Researcher: The site on this DUF2577 family protein from Peptostreptococcus sets a lysine-rich loop beside exposed valines and acidic side chains. How does an antibody Fv satisfy both charges while covering the nonpolar patch?

Target sequence: MADNLLMTLKKIVNNTVKSMVMCDNLIGTVVSTSPLKIAINEKMVLEEIHFIKLKRAFDDKGKIKKGTKVVLSRCLGGEQYVILGELIE

Starting Fv: VH: EVQLLESGGGLVQPGGSLRLSCAASGFTISNAELNWVRQAPGKGLEWVSSIVVIAGFTYYADSLKGRFTISRDNSKNTLYLQMNSLRAEDTAVYYCARGSQGGLYIWGQGTLVTVSS VL: QSVLTQPPSASGTPGQRVTISCTGTSSLIDDLNYVSWYQQLPGTAPKLLIYGASKRASGVPNRFSGSKSGTSASLAISGLRSEDFADYYCGTDDSSTDLDVFGGGTRLEIK

Co-folded model of the target and the binder:
């Protein structure tokens, strides 16, 4: 017979950890350049309000083109994402 | 070997419909940018449509908006172009191509669509 | 709308150097940093030669080179050979609309 109290406590802890939205490194794909939009997956598309842009990544003469893959660092809480740079393909 | 292979071209009457397919091998389309480019006989290249597959974002040349629909099936590793309300001006060889930063670096051999009575 | 303009033809003799221009409308000035060049031999699909304005695609000989200045990009072909007879296209993505555009093409004749 399963330990229903232990399973319930494990579920509560797991849900709490997920809700914290921990820092993580992600790969995104540019889907719009003006305004900048970056898709993490088929359901999650980040927009300008979510980006922290590094001078190094945005100090050149060019623009990031649609279809370009970038590395993102998700800040704790999931409200802000640092754009670290483009992947070399 | 990385390849793109178009199919589904043929003769069709004005006002008709046709669906082109582009089968990809040697890479998975789910993380790719894929394109349709056409070339009328004796003419230059004309970009038709793109899809950034991961999120299903689609782009169309202004002159073709509303008549053509780009789509894909990731499980079949295949890109599609649904062409409706075809006109004589749509007669062309249709290429599929994979884009990356700065260019279309993989091209198929093309499939001919002829629109005439 | 955004337009890329190429001369309709160019010519040269074997061993010489030729340049093919690709001029963008003013809205494309920054996008020309990402211009690509394509070679299309008679009866074949296009092939990427140059991307990022000046980077050679894999397997492309170094006698093909690209550059960009102001509103214009150029493809230079040195040491012309008879197999260079082809149509050449420039292309880029208009980053304000995310719509792609090609130049009208340049037919290169080898005399």
């Amino acid at each position: 017979m399963a330990d229903n109290l232990l399973m319930t406590l494990k579920k509560i802890v797991n849900n709490t950890v997920k809700s914290m939205v921990m820092c993580d490194n992600l790969i995104g794909t540019v889907v719009s350049t003006s305004p900048l939009k970056i898709a993490i997956n088929e359901k999650m598309v980040l927009e300008e309000i979510h980006f922290i842009k590094l001078k190094r990544a945005f100090d050149d003469k060019g623009k990031i083109k649609k279809g370009t893959k970038v590395v993102l660092s998700r800040c704790l809480g999931g409200e802000q994402y640092v754009i670290l740079g483009e992947l070399i393909e | 070997e990385v390849q793109l292979l178009e199919s589904g071209g043929g003769l069709v009457q004005p006002g008709g419909s046709l669906r082109l397919s582009c089968a990809a091998s040697g890479f998975t389309i789910s993380n790719a940018e894929l394109n349709w480019v056409r070339q009328a006989p004796g003419k230059g290249l004309e970009w038709v449509s793109s899809i950034v597959v991961i999120a299903g974002f689609t782009y169309y040349a202004d002159s073709l908006k509303g008549r053509f629909t780009i789509s894909r099936d990731n499980s079949k590793n295949t890109l599609y172009l649904q062409m409706n309300s075809l006109r004589a001006e749509d007669t062309a060889v249709y290429y599929c191509a994979r884009g990356s930063q700065g260019g279309l670096y993989i091209w198929g051999q093309g499939t001919l669509v002829t629109v005439s009575s | 709308q955004s337009v890329l303009t190429q001369p309709p033809s160019a010519s040269g003799t074997p061993g010489q150097r030729v340049t093919i221009s690709c001029t963008g409308t003013s809205s494309l000035i920054d996008d020309l940093n990402y211009v690509s060049w394509y070679q299309q031999l008679p009866g074949t699909a296009p092939k990427l030669l140059i991307y990022g304005a000046s980077k050679r695609a894999s397997g492309v000989p170094n006698r093909f080179s690209g550059s960009k200045s102001g509103t214009s990009a150029s493809l230079a072909i040195s040491g012309l050979r008879s197999e260079d007879f082809a149509d050449y296209y420039c292309g880029t993505d208009d980053s304000s609309t995310d719509l792609d555009v090609f130049g009208g093409g340049t037919r290169l004749e080898i005399k």

Modeller: All structures and binding outcomes here are computed, with nothing measured in an assay. Numbering is sequential along each chain. Binder residues carry VH or VL, and all others are the target's. Each trial is compared with the reference, the best design so far.

Researcher: What does VH Ile54Arg + VL Asp31Phe do?

Modeller: It ranks worse, with no reliable pose. Originally, VH Ile54 in CDR-H2 rests on Thr29, and VL Asp31 in CDR-L1 pairs with Lys65. Adding a cation and removing an anion probably suits this basic site poorly.

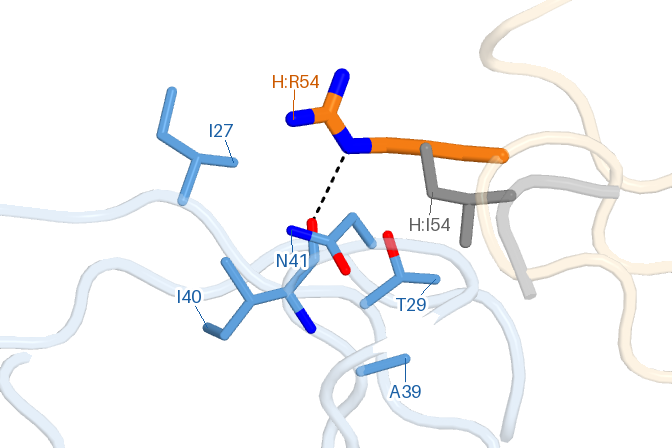
VH Ile54Arg near target Thr29 and Asn41, with the old side chain gray, the new one orange and target residues blue. In every panel, a dashed line is a polar contact in that particular model; only those that persist from model to model count as bonds in the text.

Researcher: And VH Tyr59Arg + VL Asp31Ser?

Modeller: The pair scores far below the reference, and its placement is uncertain. VH Tyr59 in CDR-H2 hydrogen-bonds to the Val31 backbone and lies against Lys66. Arginine there may repel that lysine, while serine gives up the Lys65 salt bridge.

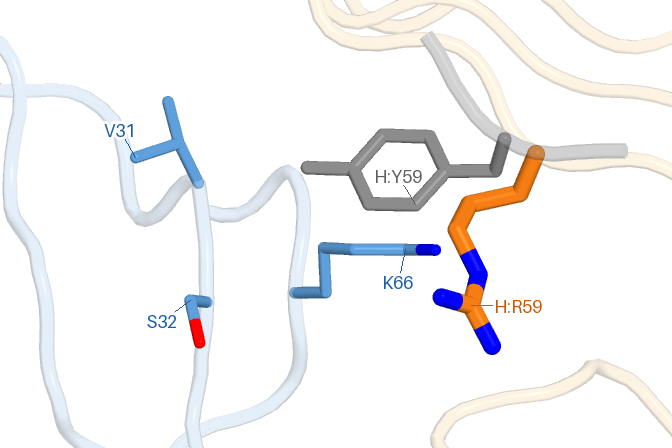
VH Tyr59Arg with target Val31, Ser32 and Lys66.

Researcher: What about VL Thr92Trp + VL Asp98His, in CDR-L3?

Modeller: Predicted binding is worse, and no clear pose emerges. VL Thr92 only grazes Lys65, but VL Asp98 hydrogen-bonds to Thr33 and, through its backbone, to Lys66. Histidine may disrupt that network, or tryptophan may crowd it.

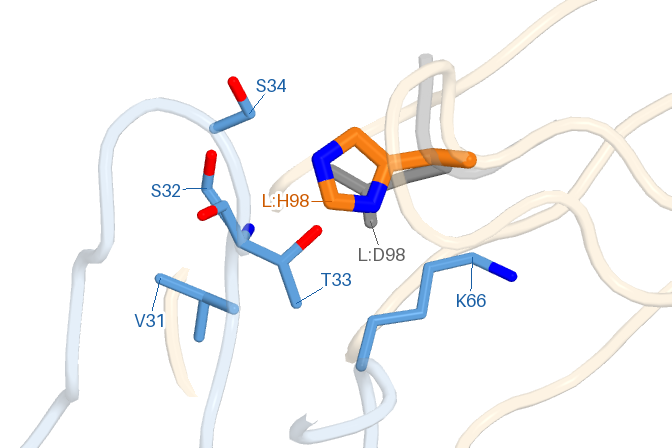
VL Asp98His with target Ser32, Thr33 and Lys66.

Researcher: How does VH Phe57Tyr + VL Leu32His fare?

Modeller: It ranks better and becomes the reference. In CDR-H2, VH Tyr57 keeps phenylalanine's packing on Val31 and Val45 and adds Lys37. In CDR-L1, VL His32 settles against Lys63, where leucine has no steady contact. VL Asp30 gains a salt bridge to Lys61, and VH Arg98 no longer sits near the like-charged Lys69, though VH Asn31 loses its hydrogen bond there. Broader coverage of the lysine loop may help, but neither substitution is isolated.

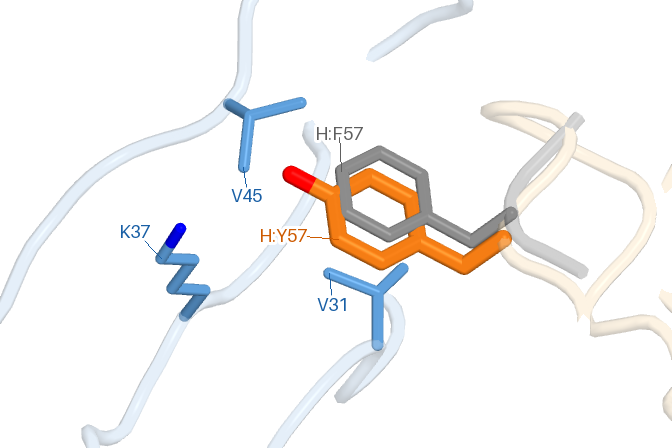
VH Phe57Tyr with target Val31, Lys37 and Val45.

Researcher: What happens with VH Tyr57Val + VH Ser100His?

Modeller: The model finds it far less likely to bind and cannot place it reliably. Valine is probably too short to span Val31 and Val45 as the ring does. VH Ser100 in CDR-H3 only brushes Glu89, leaving histidine's role unclear.

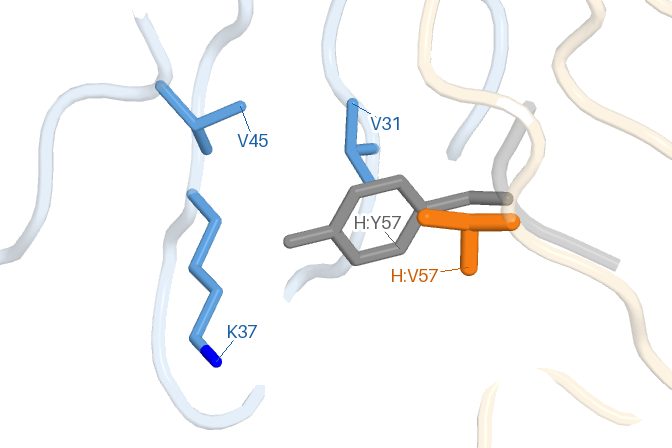
VH Tyr57Val with target Val31, Lys37 and Val45.

Researcher: And VH Gln101Asn + VL Asp93Ser?

Modeller: The modelled interface improves greatly, making this the reference. In CDR-H3, VH Gln101 by now merely skims Glu86 through Glu89, whereas asparagine packs against Thr68 and hydrogen-bonds to Glu86 and the Leu87 backbone. In CDR-L3, VL Ser93 still touches Lys65 but gives up aspartate's salt bridge. VH Asn31 also regains its bond to Lys69. The shorter amide seems to fit more closely, though either substitution may contribute.

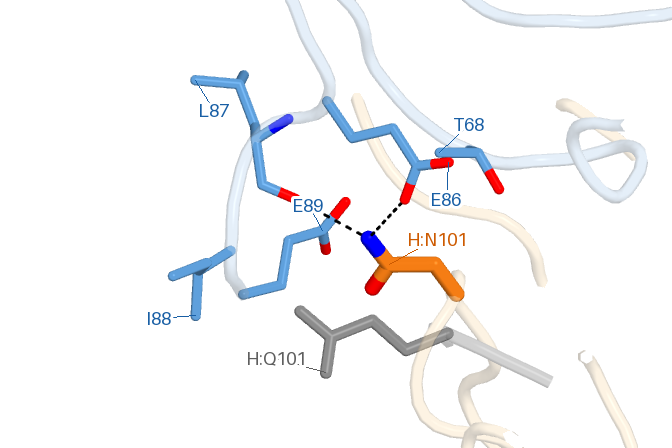
VH Gln101Asn with target Thr68, Glu86, Leu87 and Glu89.

Researcher: What comes of VH Ile54Val + VH Asn101Lys?

Modeller: It scores below the reference. Valine turns isoleucine's faint contacts into packing on Thr29 and a backbone hydrogen bond with Glu42. Lysine forms a salt bridge with Glu86 but loses asparagine's Thr68 and Leu87 contacts, suggesting that fit matters more here than charge.

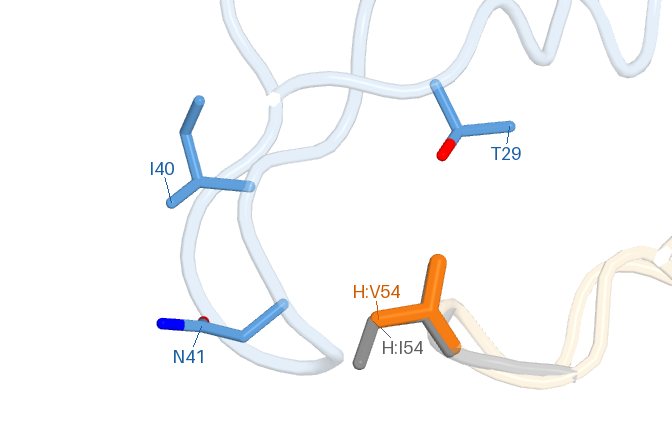
VH Ile54Val with target Thr29, Ile40 and Asn41.

Researcher: How about VH Tyr59Gln + VH Asn101Arg?

Modeller: That ranks far worse, without a dependable pose. Glutamine removes the ring lying against Lys66, and arginine is probably too long for asparagine's hydrogen bonds to Glu86 and Leu87.

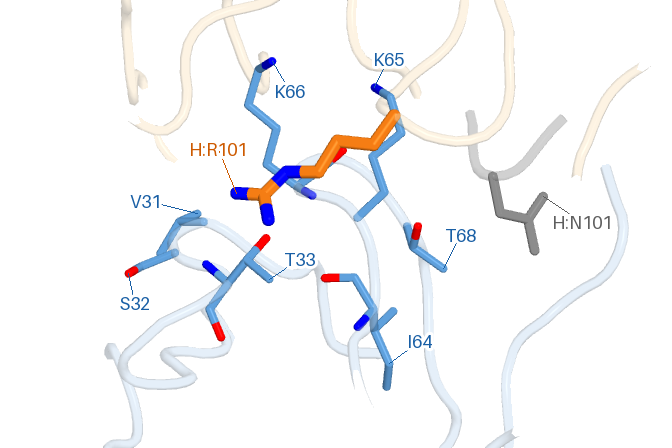
VH Asn101Arg overlaid on the earlier design's pose, with target Lys65, Lys66 and Thr68.

Researcher: And VH Tyr57Trp + VL Ser95Arg?

Modeller: The modelled interface deteriorates sharply. Tryptophan keeps Val31 but loses Val45. In CDR-L3, the backbone hydrogen bond of VL residue 95 moves from Ser34 to Thr33. VL Asp30 and VL Asn33 also lose hydrogen bonds to Lys61 and to Asp59 and Asp60, respectively, so the larger side chains may displace CDR-L1.

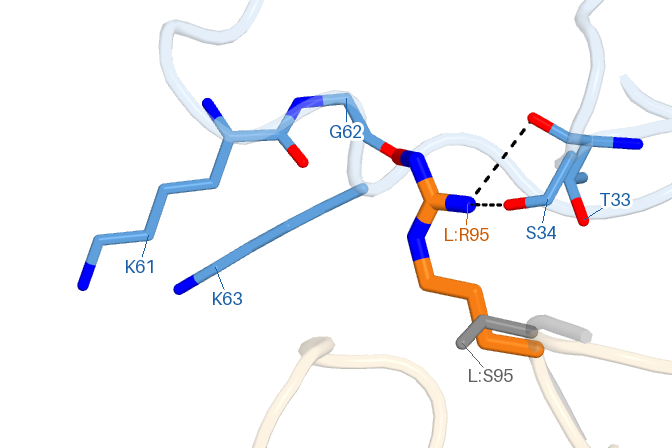
VL Ser95Arg with target Thr33, Ser34 and Lys63.

Researcher: What about VL Ser95Asp + VL Asp100Glu?

Modeller: It is predicted to bind far worse. Aspartate keeps the Ser34 bond and adds a salt bridge to Lys63, while glutamate, also in CDR-L3, reaches Lys65 as well as the original Lys66. Hydrogen bonds to Lys61 and Asp59 disappear, as does packing on Glu89, but the contacts do not fully explain so large a drop.

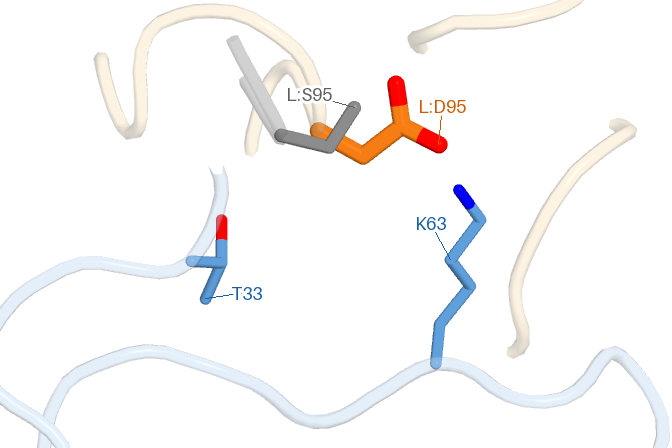
VL Ser95Asp with target Thr33 and Lys63.

Researcher: How does VH Val52Phe + VH Arg98Lys do?

Modeller: It scores far below the reference. In CDR-H2, phenylalanine keeps valine's packing on Thr29 and Val31 and extends to Lys66 and Gly67. It may crowd VH Glu33, which loses its Gly67 contact and Lys65 salt bridge. In CDR-H3, lysine loses the salt bridge that arginine now makes with Glu89.

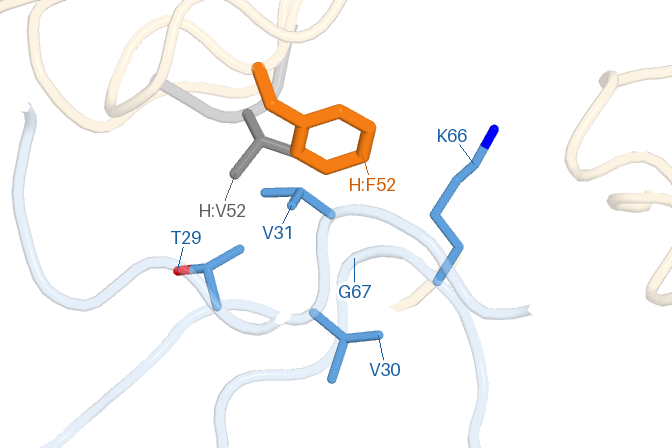
VH Val52Phe with target Thr29, Val31, Lys66 and Gly67.

Researcher: And VH Arg98Lys + VL Asn33Tyr?

Modeller: This pair ranks worse. Neither new side chain holds a steady contact, so the Glu89 salt bridge goes, along with asparagine's hydrogen bonds from CDR-L1 to Asp59 and Asp60. Those losses apparently outweigh any relief from removing arginine near Lys69.

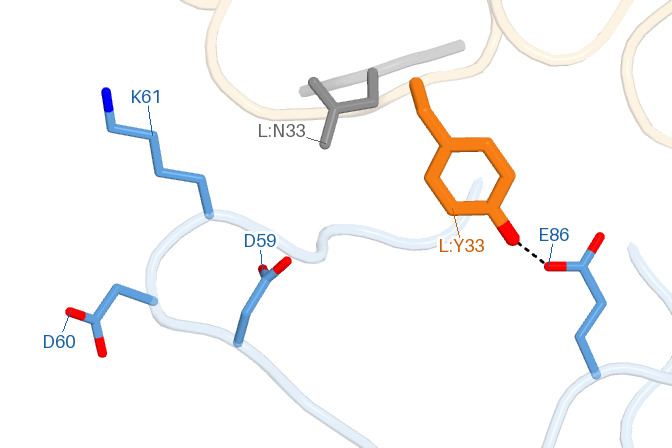
VL Asn33Tyr with target Asp59, Asp60 and Lys61.

Researcher: What does VH Ser50Arg + VL His32Ser give?

Modeller: Binding is far less likely, by the model, and the pose is unresolved. VH Ser50 in CDR-H2 sits just within reach of Lys66, where arginine would add bulk and like charge. Serine also removes the histidine ring that covers Lys63.

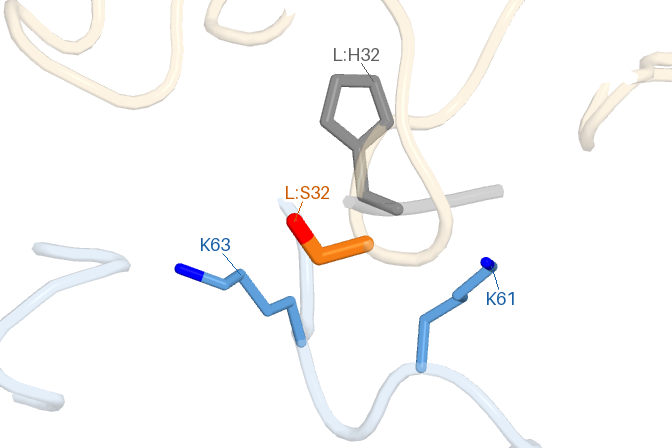
VL His32Ser overlaid on the earlier design's pose, with target Lys61 and Lys63.

Researcher: How about VH Ser100Asn + VH Asn101Arg?

Modeller: The modelled interface deteriorates greatly. VH residue 100 stops packing against Glu89 and only grazes Glu79 and Gln80, while arginine keeps none of asparagine's contacts with Thr68, Glu86 and Leu87. VH Arg98 loses Glu89 too, suggesting that CDR-H3 slips off this acidic patch.

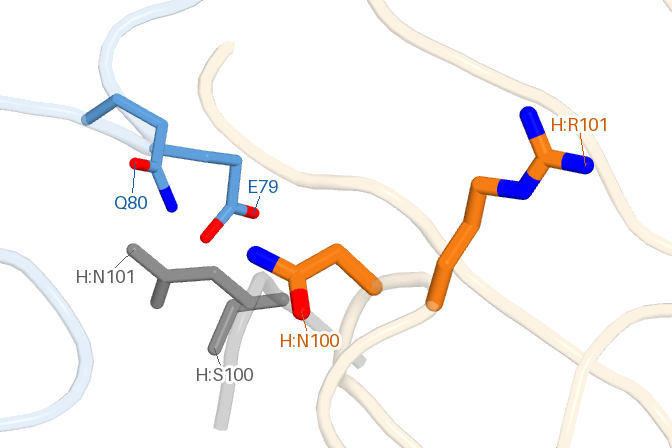
VH Ser100Asn + VH Asn101Arg with target Glu79 and Gln80, the old binder overlaid on the new pose.

Researcher: And VH Val52Gln + VL Asp100Tyr?

Modeller: It ranks far worse, with no trustworthy placement. Glutamine puts a polar group where valine meets Thr29 and Val31, and tyrosine cannot replace aspartate's salt bridge to Lys66. Either could be responsible.

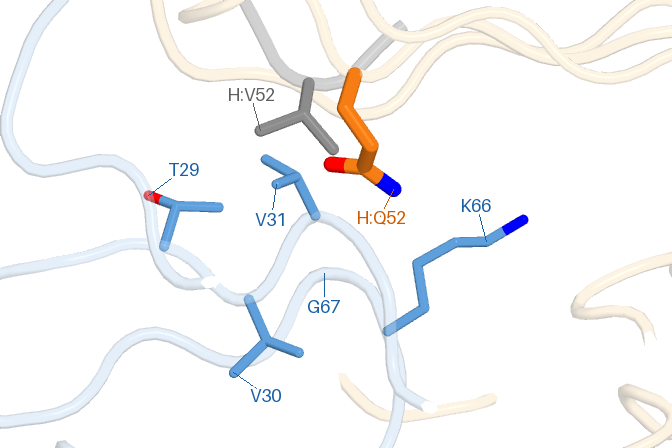
VH Val52Gln with target Thr29, Val31 and Lys66.

Researcher: What happens with VH Tyr57Leu + VL Ser95Gln?

Modeller: Predicted binding is much worse, and the pose is uncertain. Leucine lacks the flat ring that covers Val31 and Val45. Glutamine could in principle keep serine's backbone bond to Ser34, but may fit the loop poorly.

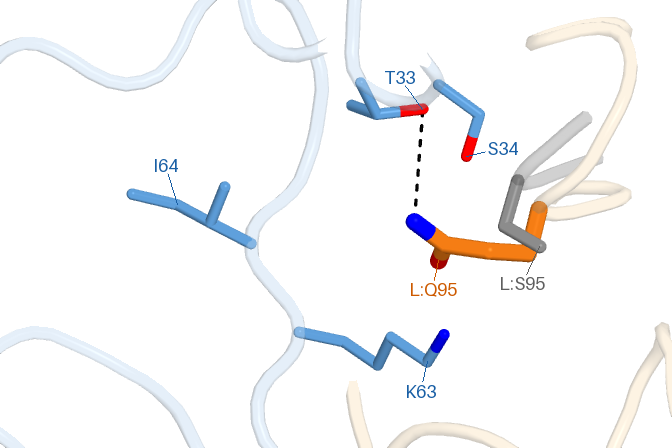
VL Ser95Gln with target Thr33, Ser34 and Lys63.

Researcher: And VL Ser93Arg + VL Ser95Gly?

Modeller: The pair scores far below the reference and finds no settled pose. Arginine brings positive charge to where serine touches Lys65, and glycine may loosen the backbone that bonds to Ser34.

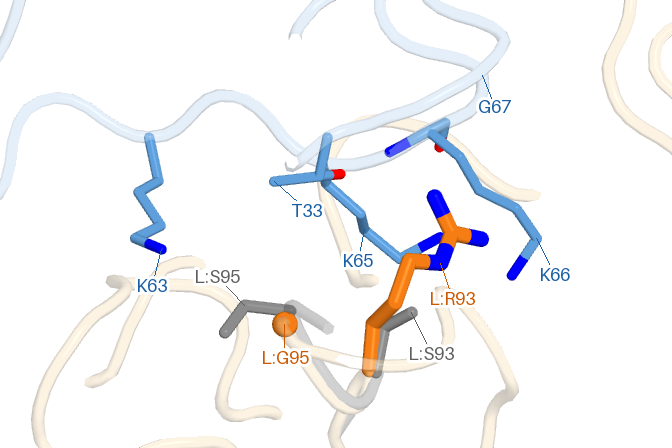
VL Ser93Arg + VL Ser95Gly overlaid on the earlier design's pose, with target Thr33, Lys63, Lys65 and Lys66.

Researcher: Which design comes out best overall?

Modeller: The one carrying VH Phe57Tyr + VH Gln101Asn + VL Leu32His + VL Asp93Ser. It ranks far better than the start, and its predicted interface is moderately confident.

Final Fv: VH: EVQLLESGGGLVQPGGSLRLSCAASGFTISNAELNWVRQAPGKGLEWVSSIVVIAGYTYYADSLKGRFTISRDNSKNTLYLQMNSLRAEDTAVYYCARGSNGGLYIWGQGTLVTVSS VL: QSVLTQPPSASGTPGQRVTISCTGTSSLIDDHNYVSWYQQLPGTAPKLLIYGASKRASGVPNRFSGSKSGTSASLAISGLRSEDFADYYCGTSDSSTDLDVFGGGTRLEIK

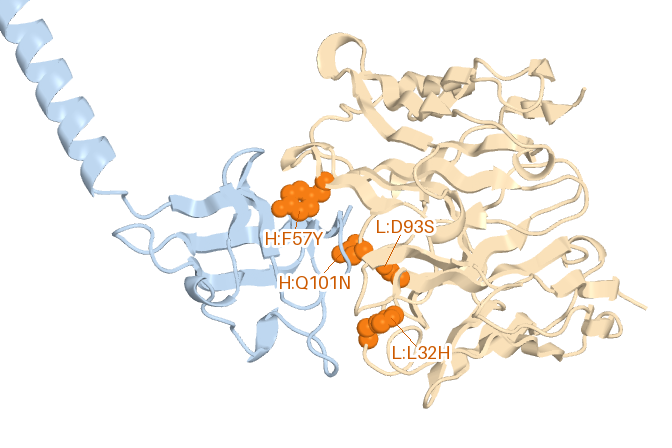
The whole final complex, target pale blue and binder pale orange, with side chains that differ from the start as orange spheres.

Researcher: So what does this target want from a binder?

Modeller: The predictions favor carboxylates facing the lysine loop: VL Asp30 at Lys61, VL Asp31 at Lys63, VH Glu33 at Lys65 and VL Asp100 at Lys66. Rings at VL His32, VL Tyr34 and VH Tyr59 lie along those lysines, while VL Asp98 hydrogen-bonds to Thr33.

On the nonpolar patch, they favor compact VH Val52 and a single aromatic ring at VH 57. The acidic spots suit short amides, VH Asn101 at Glu86 and VL Asn33 at Asp59 and Asp60, with VH Arg98 reaching Glu89. Serines suit VH 100, VL 93 and VL 95.

They disfavor new cations near the lysines, long basic side chains at VH 101, and added bulk at VH 52 or VL 95. Extra salt bridges do not guarantee a better rank. Because substitutions come in pairs, each single-position preference remains an inference.